Interviewer: What chemical problem does this site pose for a nanobody?

Designer: The target is a flavodoxin from an unclassified Parcubacteria group, and the site mixes acidic, basic and aromatic side chains across helices and loops. A binder must cover the rings while accommodating the charges beside them. Nothing here is measured: every structure and effect is a computed prediction.

Interviewer: The target sequence is: MKKGIIIYMSKYGSTKQYADWLSEDTYFKAVDANDPEVLVDLKNAEMVIFGGWFRAGKPTIASWIKKHWPDIQGKKVILYSTGGSMPEEQERQRGFVAAFPDESMRNIIHYFPVGGRVDISRAKFFDRLVLKIVMMVKFKDPEERKRRMEGVQDHVNRKYLDPILKAIKELWEK

The starting nanobody is: QVQLVESGGGLVQAGGSLRLSCAASGSISDYLTAGWYRQAPGKQRELVAAIIGDDTIKYADSVKGRFTLSRDNAKNTVYLQMNSLKPEDTAVYYCNVGGESGYWGQGTQVTVSS

The two are predicted to dock like this:
């Protein structure tokens, strides 16, 4: 009997929100990467969907994936990433390549950037400072930087799962 | 857009059987999941049974061994055979394709009398 699992690493909630939505549509179990039973669940699954937040130019779960690669490499693998940037921005693809410089890993991992949420009202002072620096690097237009720091925020949308659900179906039936 | 039409509900004595059918207007094999949910009065809607892909079927613990889910892709139809029915199985039963974000039928009432 084939099994699928969703393993997410979430700091800000939106990564978990996508994992829960995927679980509702696939009936795959969604498990936090820090759960003590996660490795047992991983070993029992033929398909794994990883979710991570995009931080410092890379998906946060990338190191976890590389650490456990011997248990992952024989499976069907999907990775999605949330973050403050729009999923169409080139930094998402550059971050995926930077996180997985080994082309054989990239050929196995089907990567889907998705829209995320930044809740500036709940951000700690240091996180806000980091966000301001990132905006200065990414956006040269001061008015664009200003708009993004005003809590213009929520790009979480269930529609971003449509291509992921299609990929799950196609890979499941191989 | 897929439209789903349930049939086969009704009133039945405890211990009896019913077979629910769900006819789809489109190809249900295009979706990863298909199955049945139910909602009893005053309760949240819950999964009863779902097929995942071609070969995996999940049942709620409360119906295992009594209910059997099947699919006929040629007829675009999903079936729920319900045996050994109990009053606790009384609910509106909804056909579903594609999970929570997918397509839903209007529901069919199943009432099990003691």
């Amino acid at each position: 009997m084939k099994k699928g699992i969703i393993i997410y690493m979430s700091k800000y909630g939106s990564t978990k929100q996508y994992a829960d939505w995927l679980s509702e549509d696939t009936y795959f179990k969604a498990v936090d990467a820090n759960d003590p039973e996660v490795l047992v669940d991983l070993k029992n699954a033929e398909m794994v969907i990883f979710g991570g937040w995009f931080r410092a130019g890379k998906p946060t779960i990338a190191s976890w994936i590389k650490k456990h690669w011997p248990d992952i490499q024989g499976k069907k693998v999907i990775l999605y990433s949330t973050g403050g940037s729009m999923p169409e921005e080139q930094e998402r693809q550059r971050g995926f390549v930077a996180a997985f410089p080994d082309e054989s890993m990239r050929n196995i991992i089907h990567y889907f950037p998705v829209g995320g949420r930044v809740d500036i009202s709940r951000a700690k002072f240091f996180d806000r400072l980091v966000l301001k620096i990132v905006m200065m690097v990414k956006f040269k237009d001061p008015e664009e930087r200003k708009r993004r720091m005003e809590g213009v925020q929520d790009h979480v949308n269930r529609k971003y799962l449509d291509p992921i659900l299609k990929a799950i179906k196609e890979l499941w039936e191989k | 857009q897929v439209q789903l039409v349930e049939s086969g509900g009704g009133l039945v004595q405890a211990g009896g059987s019913l077979r629910l059918s769900c006819a789809a207007s489109g190809s249900i094999s295009d979706y990863l999941t298909a199955g049945w949910y139910r909602q009893a009065p005053g309760k949240q809607r819950e999964l009863v049974a779902a097929i995942i892909g071609d070969d995996t079927i999940k049942y709620a613990d409360s119906v295992k061994g009594r209910f059997t889910l099947s699919r006929d892709n040629a007829k675009n139809t999903v079936y729920l055979q319900m045996n050994s029915l109990k009053p606790e199985d009384t609910a509106v039963y909804y056909c579903n394709v594609g999970g929570e974000s997918g397509y839903w039928g209007q529901g069919t009432q199943v009432t099990v009398s003691s």

Numbering each chain sequentially, with no antibody scheme, how do they meet?

Designer: The nanobody's Thr33, Tyr37, Leu47, Ala50 and Ile52 surround the target's Tyr27. CDR1 and CDR2 reach the target's Trp172, while CDR3 lies against its Glu24, Asp25 and Arg158. Each mutant is compared with the parent, the best design so far.

Interviewer: What does L32V/E100Y do?

Designer: It underperforms badly in silico, with no reliable pose. In the parent, CDR1's Leu32 rests against the target's Thr26, Lys169 and Trp172, while CDR3's Glu100 touches target Glu24 and hydrogen-bonds through its backbone to Asp25. Valine may be too short or tyrosine too bulky, but the swaps cannot be separated.

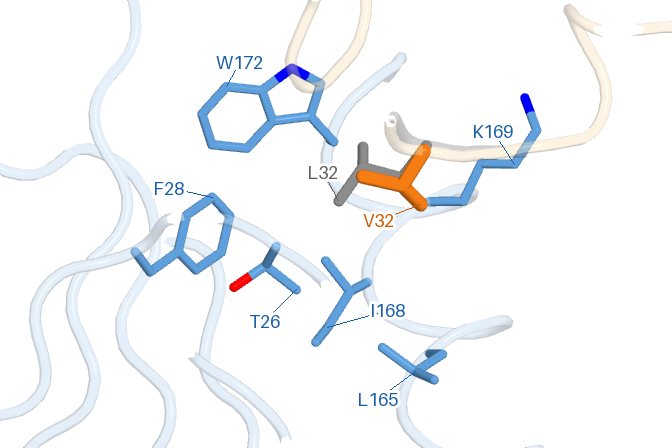
L32V overlaid on the parent's pose, with the old side chain gray, the new one orange, and target residues including Thr26, Lys169 and Trp172 blue. In every panel, a dashed line is a polar contact in that particular model; the text follows the consensus of the predictions, so the two can differ.

Interviewer: And Y31V, in CDR1?

Designer: That is predicted to diminish binding sharply, and the pose becomes uncertain. Tyr31 only grazes the target's Lys169, so its contacts don't explain the loss.

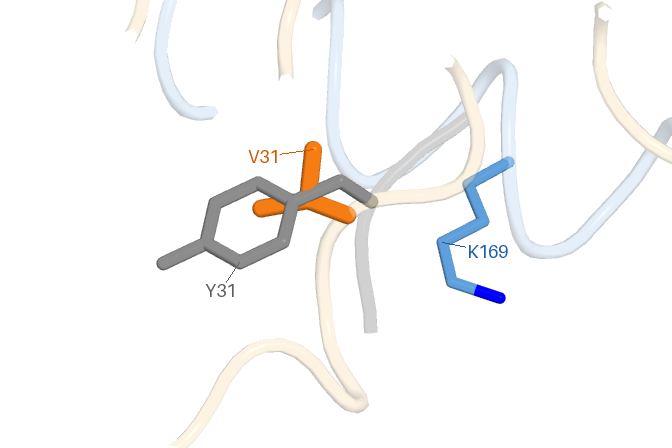
Y31V overlaid on the parent's pose beside target Lys169.

Interviewer: How does E100K fare?

Designer: It outperforms the parent in silico and takes its place. Lys100 keeps glutamate's packing against target Glu24 and the backbone hydrogen bond to Asp25. With the contacts unchanged, the likely explanation is charge: a positive side chain replaces a negative one beside acidic neighbours.

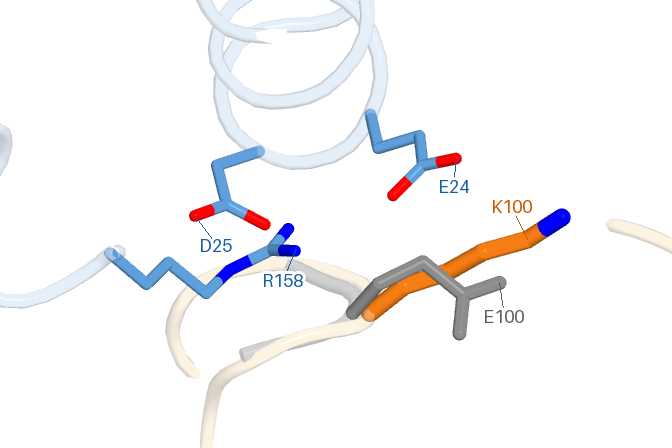
E100K with target Glu24, Asp25 and Arg158.

Interviewer: What about Y31F/G53L?

Designer: This mutant underperforms by a wide margin in silico and has no dependable pose. The parent's Tyr31 brushes target Lys169, and its Gly53, in CDR2, brushes Trp172. One swap removes a hydroxyl and the other adds bulk, and either could be responsible.

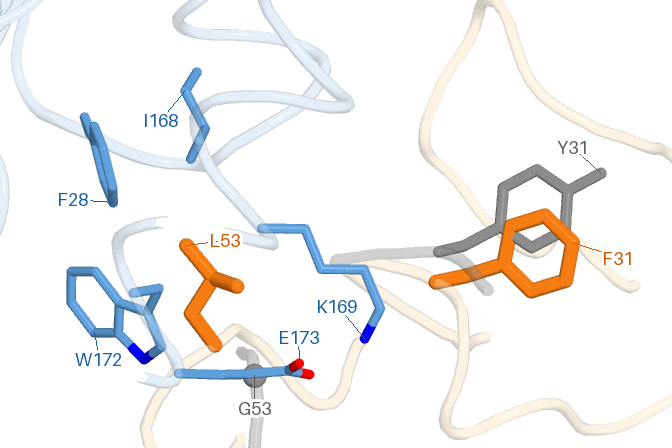
G53L and Y31F with target residues including Lys169, Trp172 and Glu173.

Interviewer: And G53S alone?

Designer: Predicted binding is greatly diminished. Serine skims the target's Trp172 just as glycine does, and the nanobody's Lys58 even gains contact with target Tyr27. The contacts don't account for this; perhaps the CDR2 turn needs a backbone shape that glycine adopts most easily.

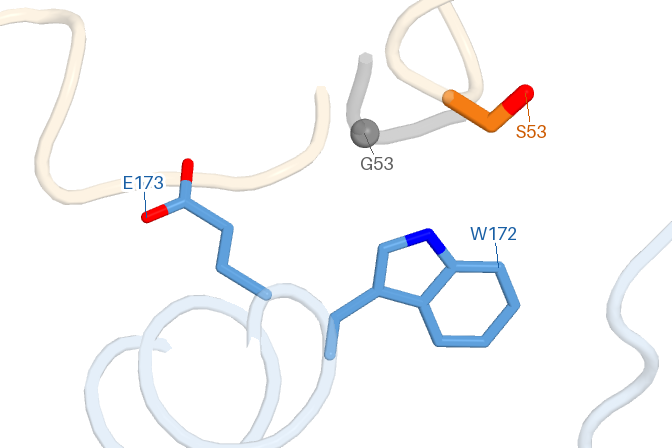
G53S beside target Trp172 and Glu173.

Interviewer: What happens with T33S/G53E?

Designer: It underperforms heavily in silico, leaving no trustworthy pose. CDR1's Thr33 normally hydrogen-bonds to the backbone of target Asp25 and packs against Thr26 and Tyr27. Serine keeps the hydroxyl but lacks the methyl. However, replacing Gly53 beside the target's Trp172 is already costly alone, so the effect of T33S is unknown.

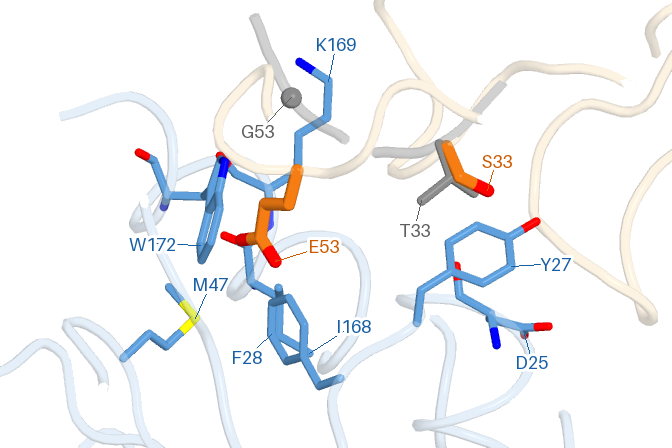
T33S and G53E overlaid on the parent's pose, with target residues including Asp25, Tyr27 and Trp172.

Interviewer: How does S29I/K100R compare?

Designer: It is predicted to diminish binding. Ile29 in CDR1 preserves serine's backbone hydrogen bond to target Lys169, and Arg100 preserves lysine's contacts with Glu24 and Asp25. The positive charge survives too, so neither contacts nor charge reveal which swap hurts.

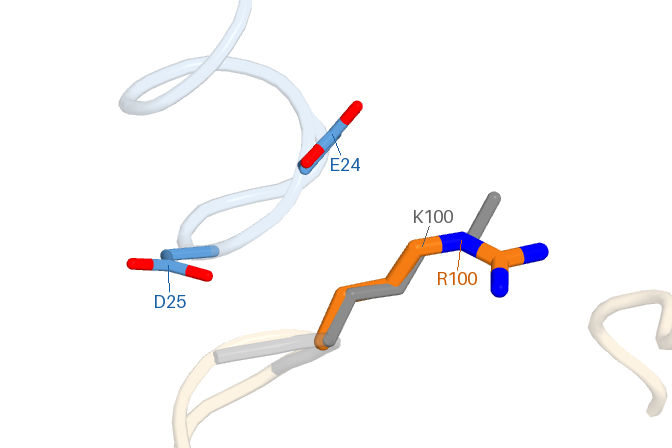
K100R beside target Glu24 and Asp25.

Interviewer: What about G98D, in CDR3?

Designer: In silico it underperforms severely, with no settled pose. Gly98 lies at the edge of the target's Asp25. Aspartate would bring both bulk and a like charge there, and either might disrupt the fit.

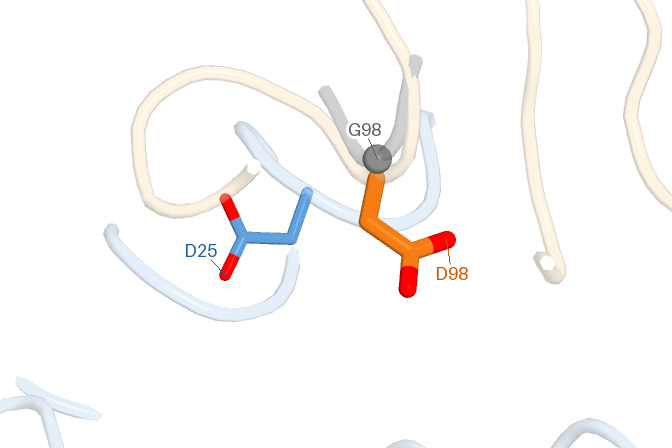
G98D beside target Asp25.

Interviewer: And D30N/Y31R?

Designer: Predicted binding diminishes steeply, and no convincing pose emerges. Both original CDR1 residues make only glancing contact with the target's Lys169. Removing an acid and adding a base could be unfavorable near that lysine, but neither swap is isolated.

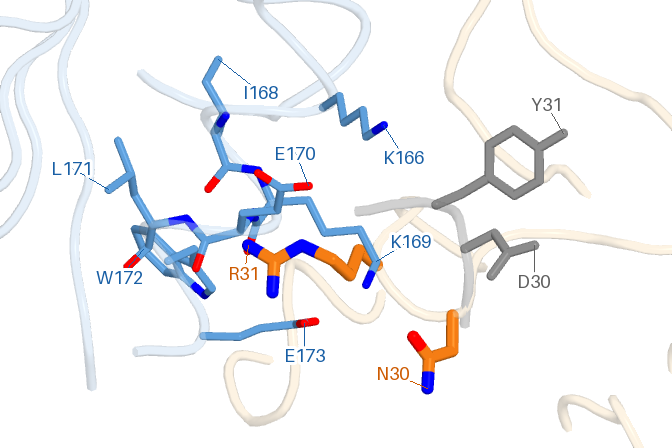
Y31R and D30N overlaid on the parent's pose, with target residues including Lys166, Lys169 and Glu173.

Interviewer: What does D30G/Y31D give?

Designer: This one underperforms in silico, and it binds the model in a different pose. The light contacts with target Lys169 disappear: Gly30 touches nothing consistently, and Asp31 grazes the target's Met1. Since the whole nanobody moves, neither swap can be judged locally.

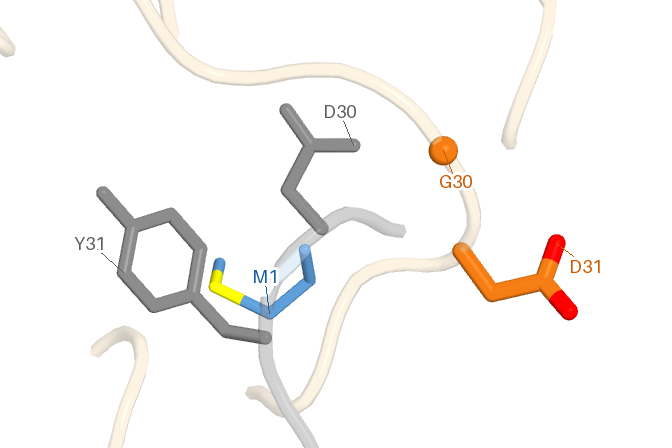
Y31D and D30G near target Met1, with the parent laid onto the new pose.

Interviewer: How about N96V/G99H, in CDR3?

Designer: The pair is predicted to diminish binding drastically, and the model cannot place the nanobody with confidence. Asn96 lightly touches target Tyr27, while Gly99 skirts Glu24, Asp25 and Tyr27. Histidine may crowd that stretch, or valine may remove a polar group the loop needs.

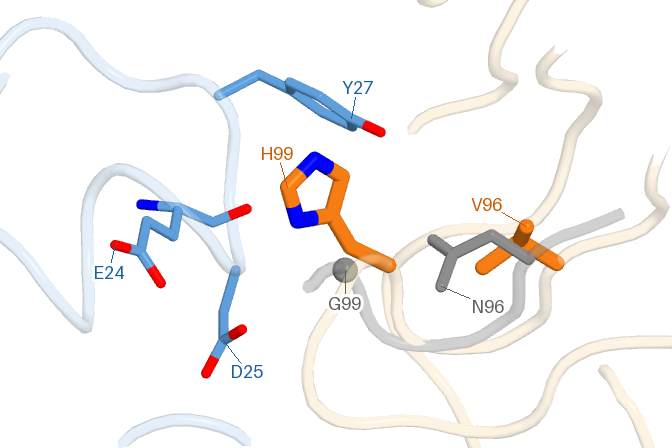
G99H and N96V with target Glu24, Asp25 and Tyr27.

Interviewer: What comes of L32E?

Designer: It underperforms strongly in silico, without a reliable pose. Leucine covers the target's Thr26, Lys169 and Trp172. Glutamate could in principle pair with the lysine, but it probably pays too much to shed water against the tryptophan. This position appears to need nonpolar packing.

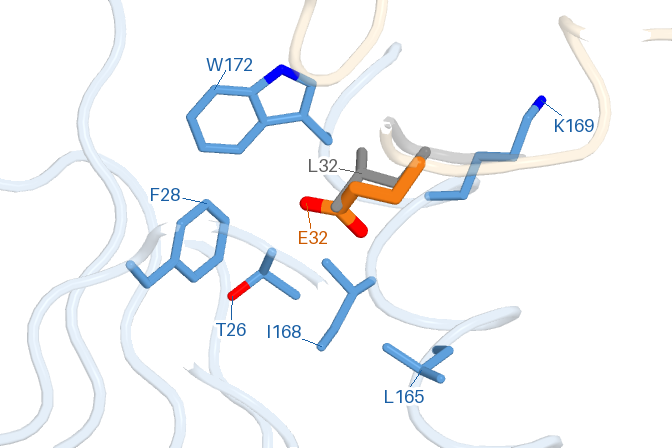
L32E overlaid on the parent's pose, with target residues including Thr26, Lys169 and Trp172.

Interviewer: And T56S, in CDR2?

Designer: It performs about the same in silico, so the parent stays. Serine rests on the target's Met1 as threonine does, suggesting that the methyl adds little.

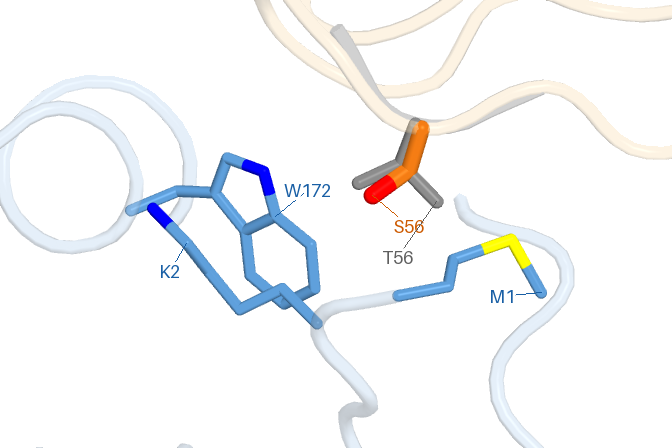
T56S with target Met1, Lys2 and Trp172.

Interviewer: What is the outcome for S29Y/G98S?

Designer: Binding is predicted to diminish greatly. Tyr29 retains the backbone hydrogen bond to target Lys169, while Ser98 still skims Asp25 and now also Leu165. Those contacts offer no clear cause. Along with G98D, the result hints that position 98 has little room, though tyrosine could also be responsible.

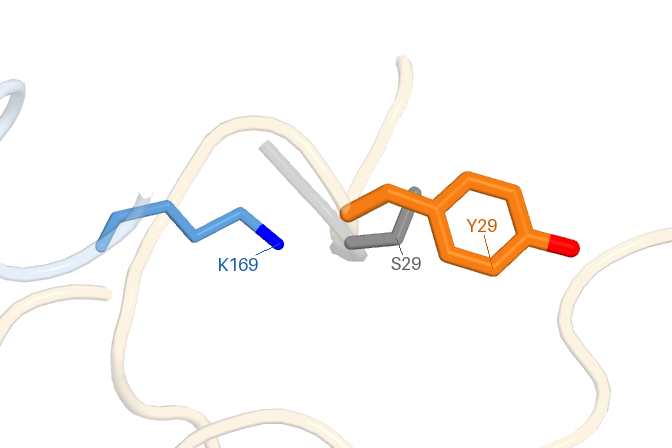
S29Y beside target Lys169.

Interviewer: And Y31R/D54T?

Designer: This mutant is predicted to boost binding and becomes the parent. Arg31 grazes target Lys169 much as tyrosine does. In CDR2, Asp54 sits close to the like charge of target Glu173, whereas neutral Thr54 just brushes it. Relief of that repulsion is plausible, although neither swap appears alone. Arg31 also occurs in the much poorer D30N/Y31R, so its effect may depend on the accompanying swap.

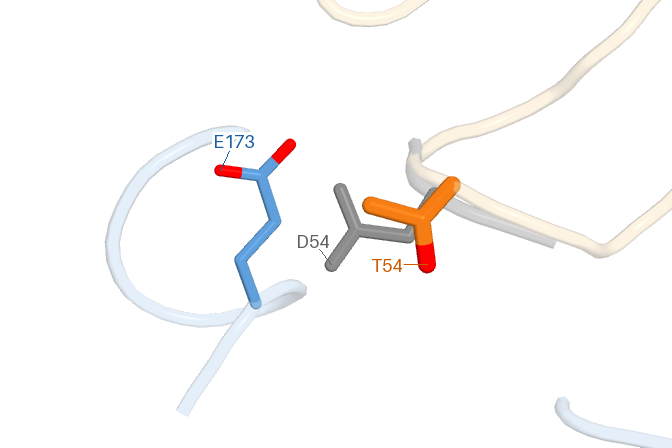
D54T beside target Glu173.

Interviewer: What does G53K do?

Designer: It underperforms markedly in silico, with no credible pose. Gly53 now borders both Trp172 and Glu173 of the target, so lysine might seem able to pair with the acid. Yet small, nonpolar, acidic and basic replacements all occur in much poorer mutants, which points to a need for glycine's size or flexibility.

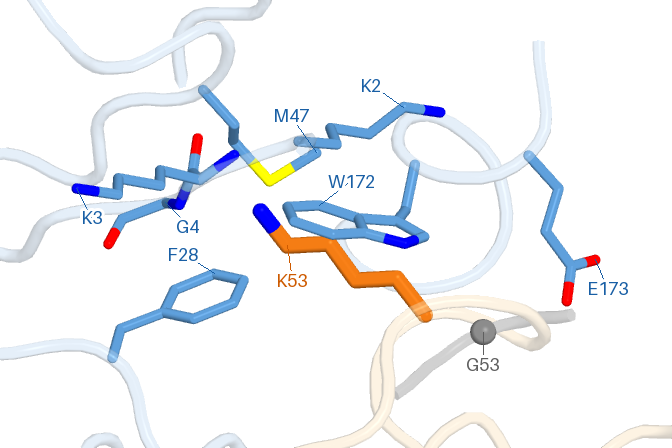
G53K overlaid on the parent's pose, with target residues including Trp172 and Glu173.

Interviewer: And K100E?

Designer: The reversal is predicted to diminish binding substantially. Glutamate still packs against target Glu24 and keeps its backbone hydrogen bond to Asp25, but loses the backbone-to-backbone bond that Lys100 makes with Glu24 in this parent. Restoring an acid beside acids probably brings repulsion, consistent with E100K.

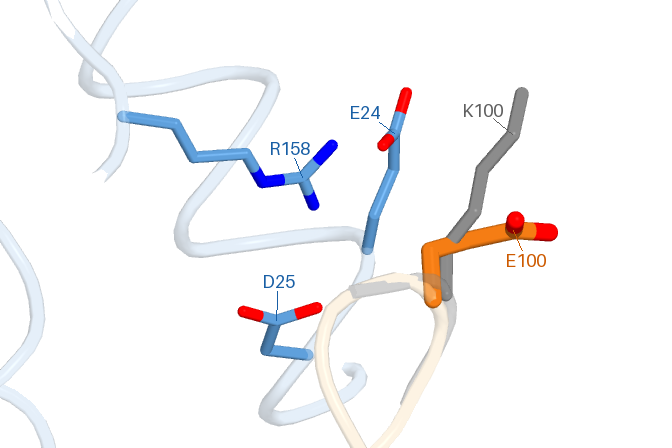
K100E with target Glu24, Asp25 and Arg158.

Interviewer: Which design comes out best overall?

Designer: The one carrying Y31R/D54T/E100K. It far outperforms the start in silico, although its predicted interface is only moderately confident. Its sequence is: QVQLVESGGGLVQAGGSLRLSCAASGSISDRLTAGWYRQAPGKQRELVAAIIGTDTIKYADSVKGRFTLSRDNAKNTVYLQMNSLKPEDTAVYYCNVGGKSGYWGQGTQVTVSS

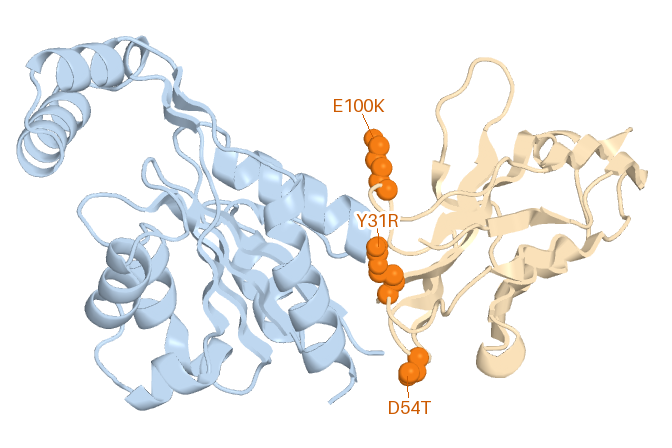
The final complex, with the target pale blue, the nanobody pale orange, and side chains that differ from the start as orange spheres.

Interviewer: So what does this target want from a binder?

Designer: The predictions favor enclosing the target's Tyr27 with the nanobody's Thr33, Tyr37, Leu47, Ala50 and Ile52, with Tyr37 adding a hydrogen bond, and covering target Trp172 with nonpolar Leu32 and Ile52. Most of those positions are never varied, so their roles are inferred from the structure. Hydrogen bonds hold the edges, from the nanobody's Ser29 backbone to target Lys169, from Thr33 to Asp25, and from Ser101 to Asp25 and Arg158.

On the nanobody, the clearest preference is lysine over glutamate at position 100, facing the target's acids. Neutral threonine at 54 is favored together with arginine at 31, and position 56 accepts serine or threonine. The predictions argue against a carboxylate at 32 or 98, valine at 31, and replacing Gly53. Even residues that hardly touch the target deserve care, since they may shape the loops that do.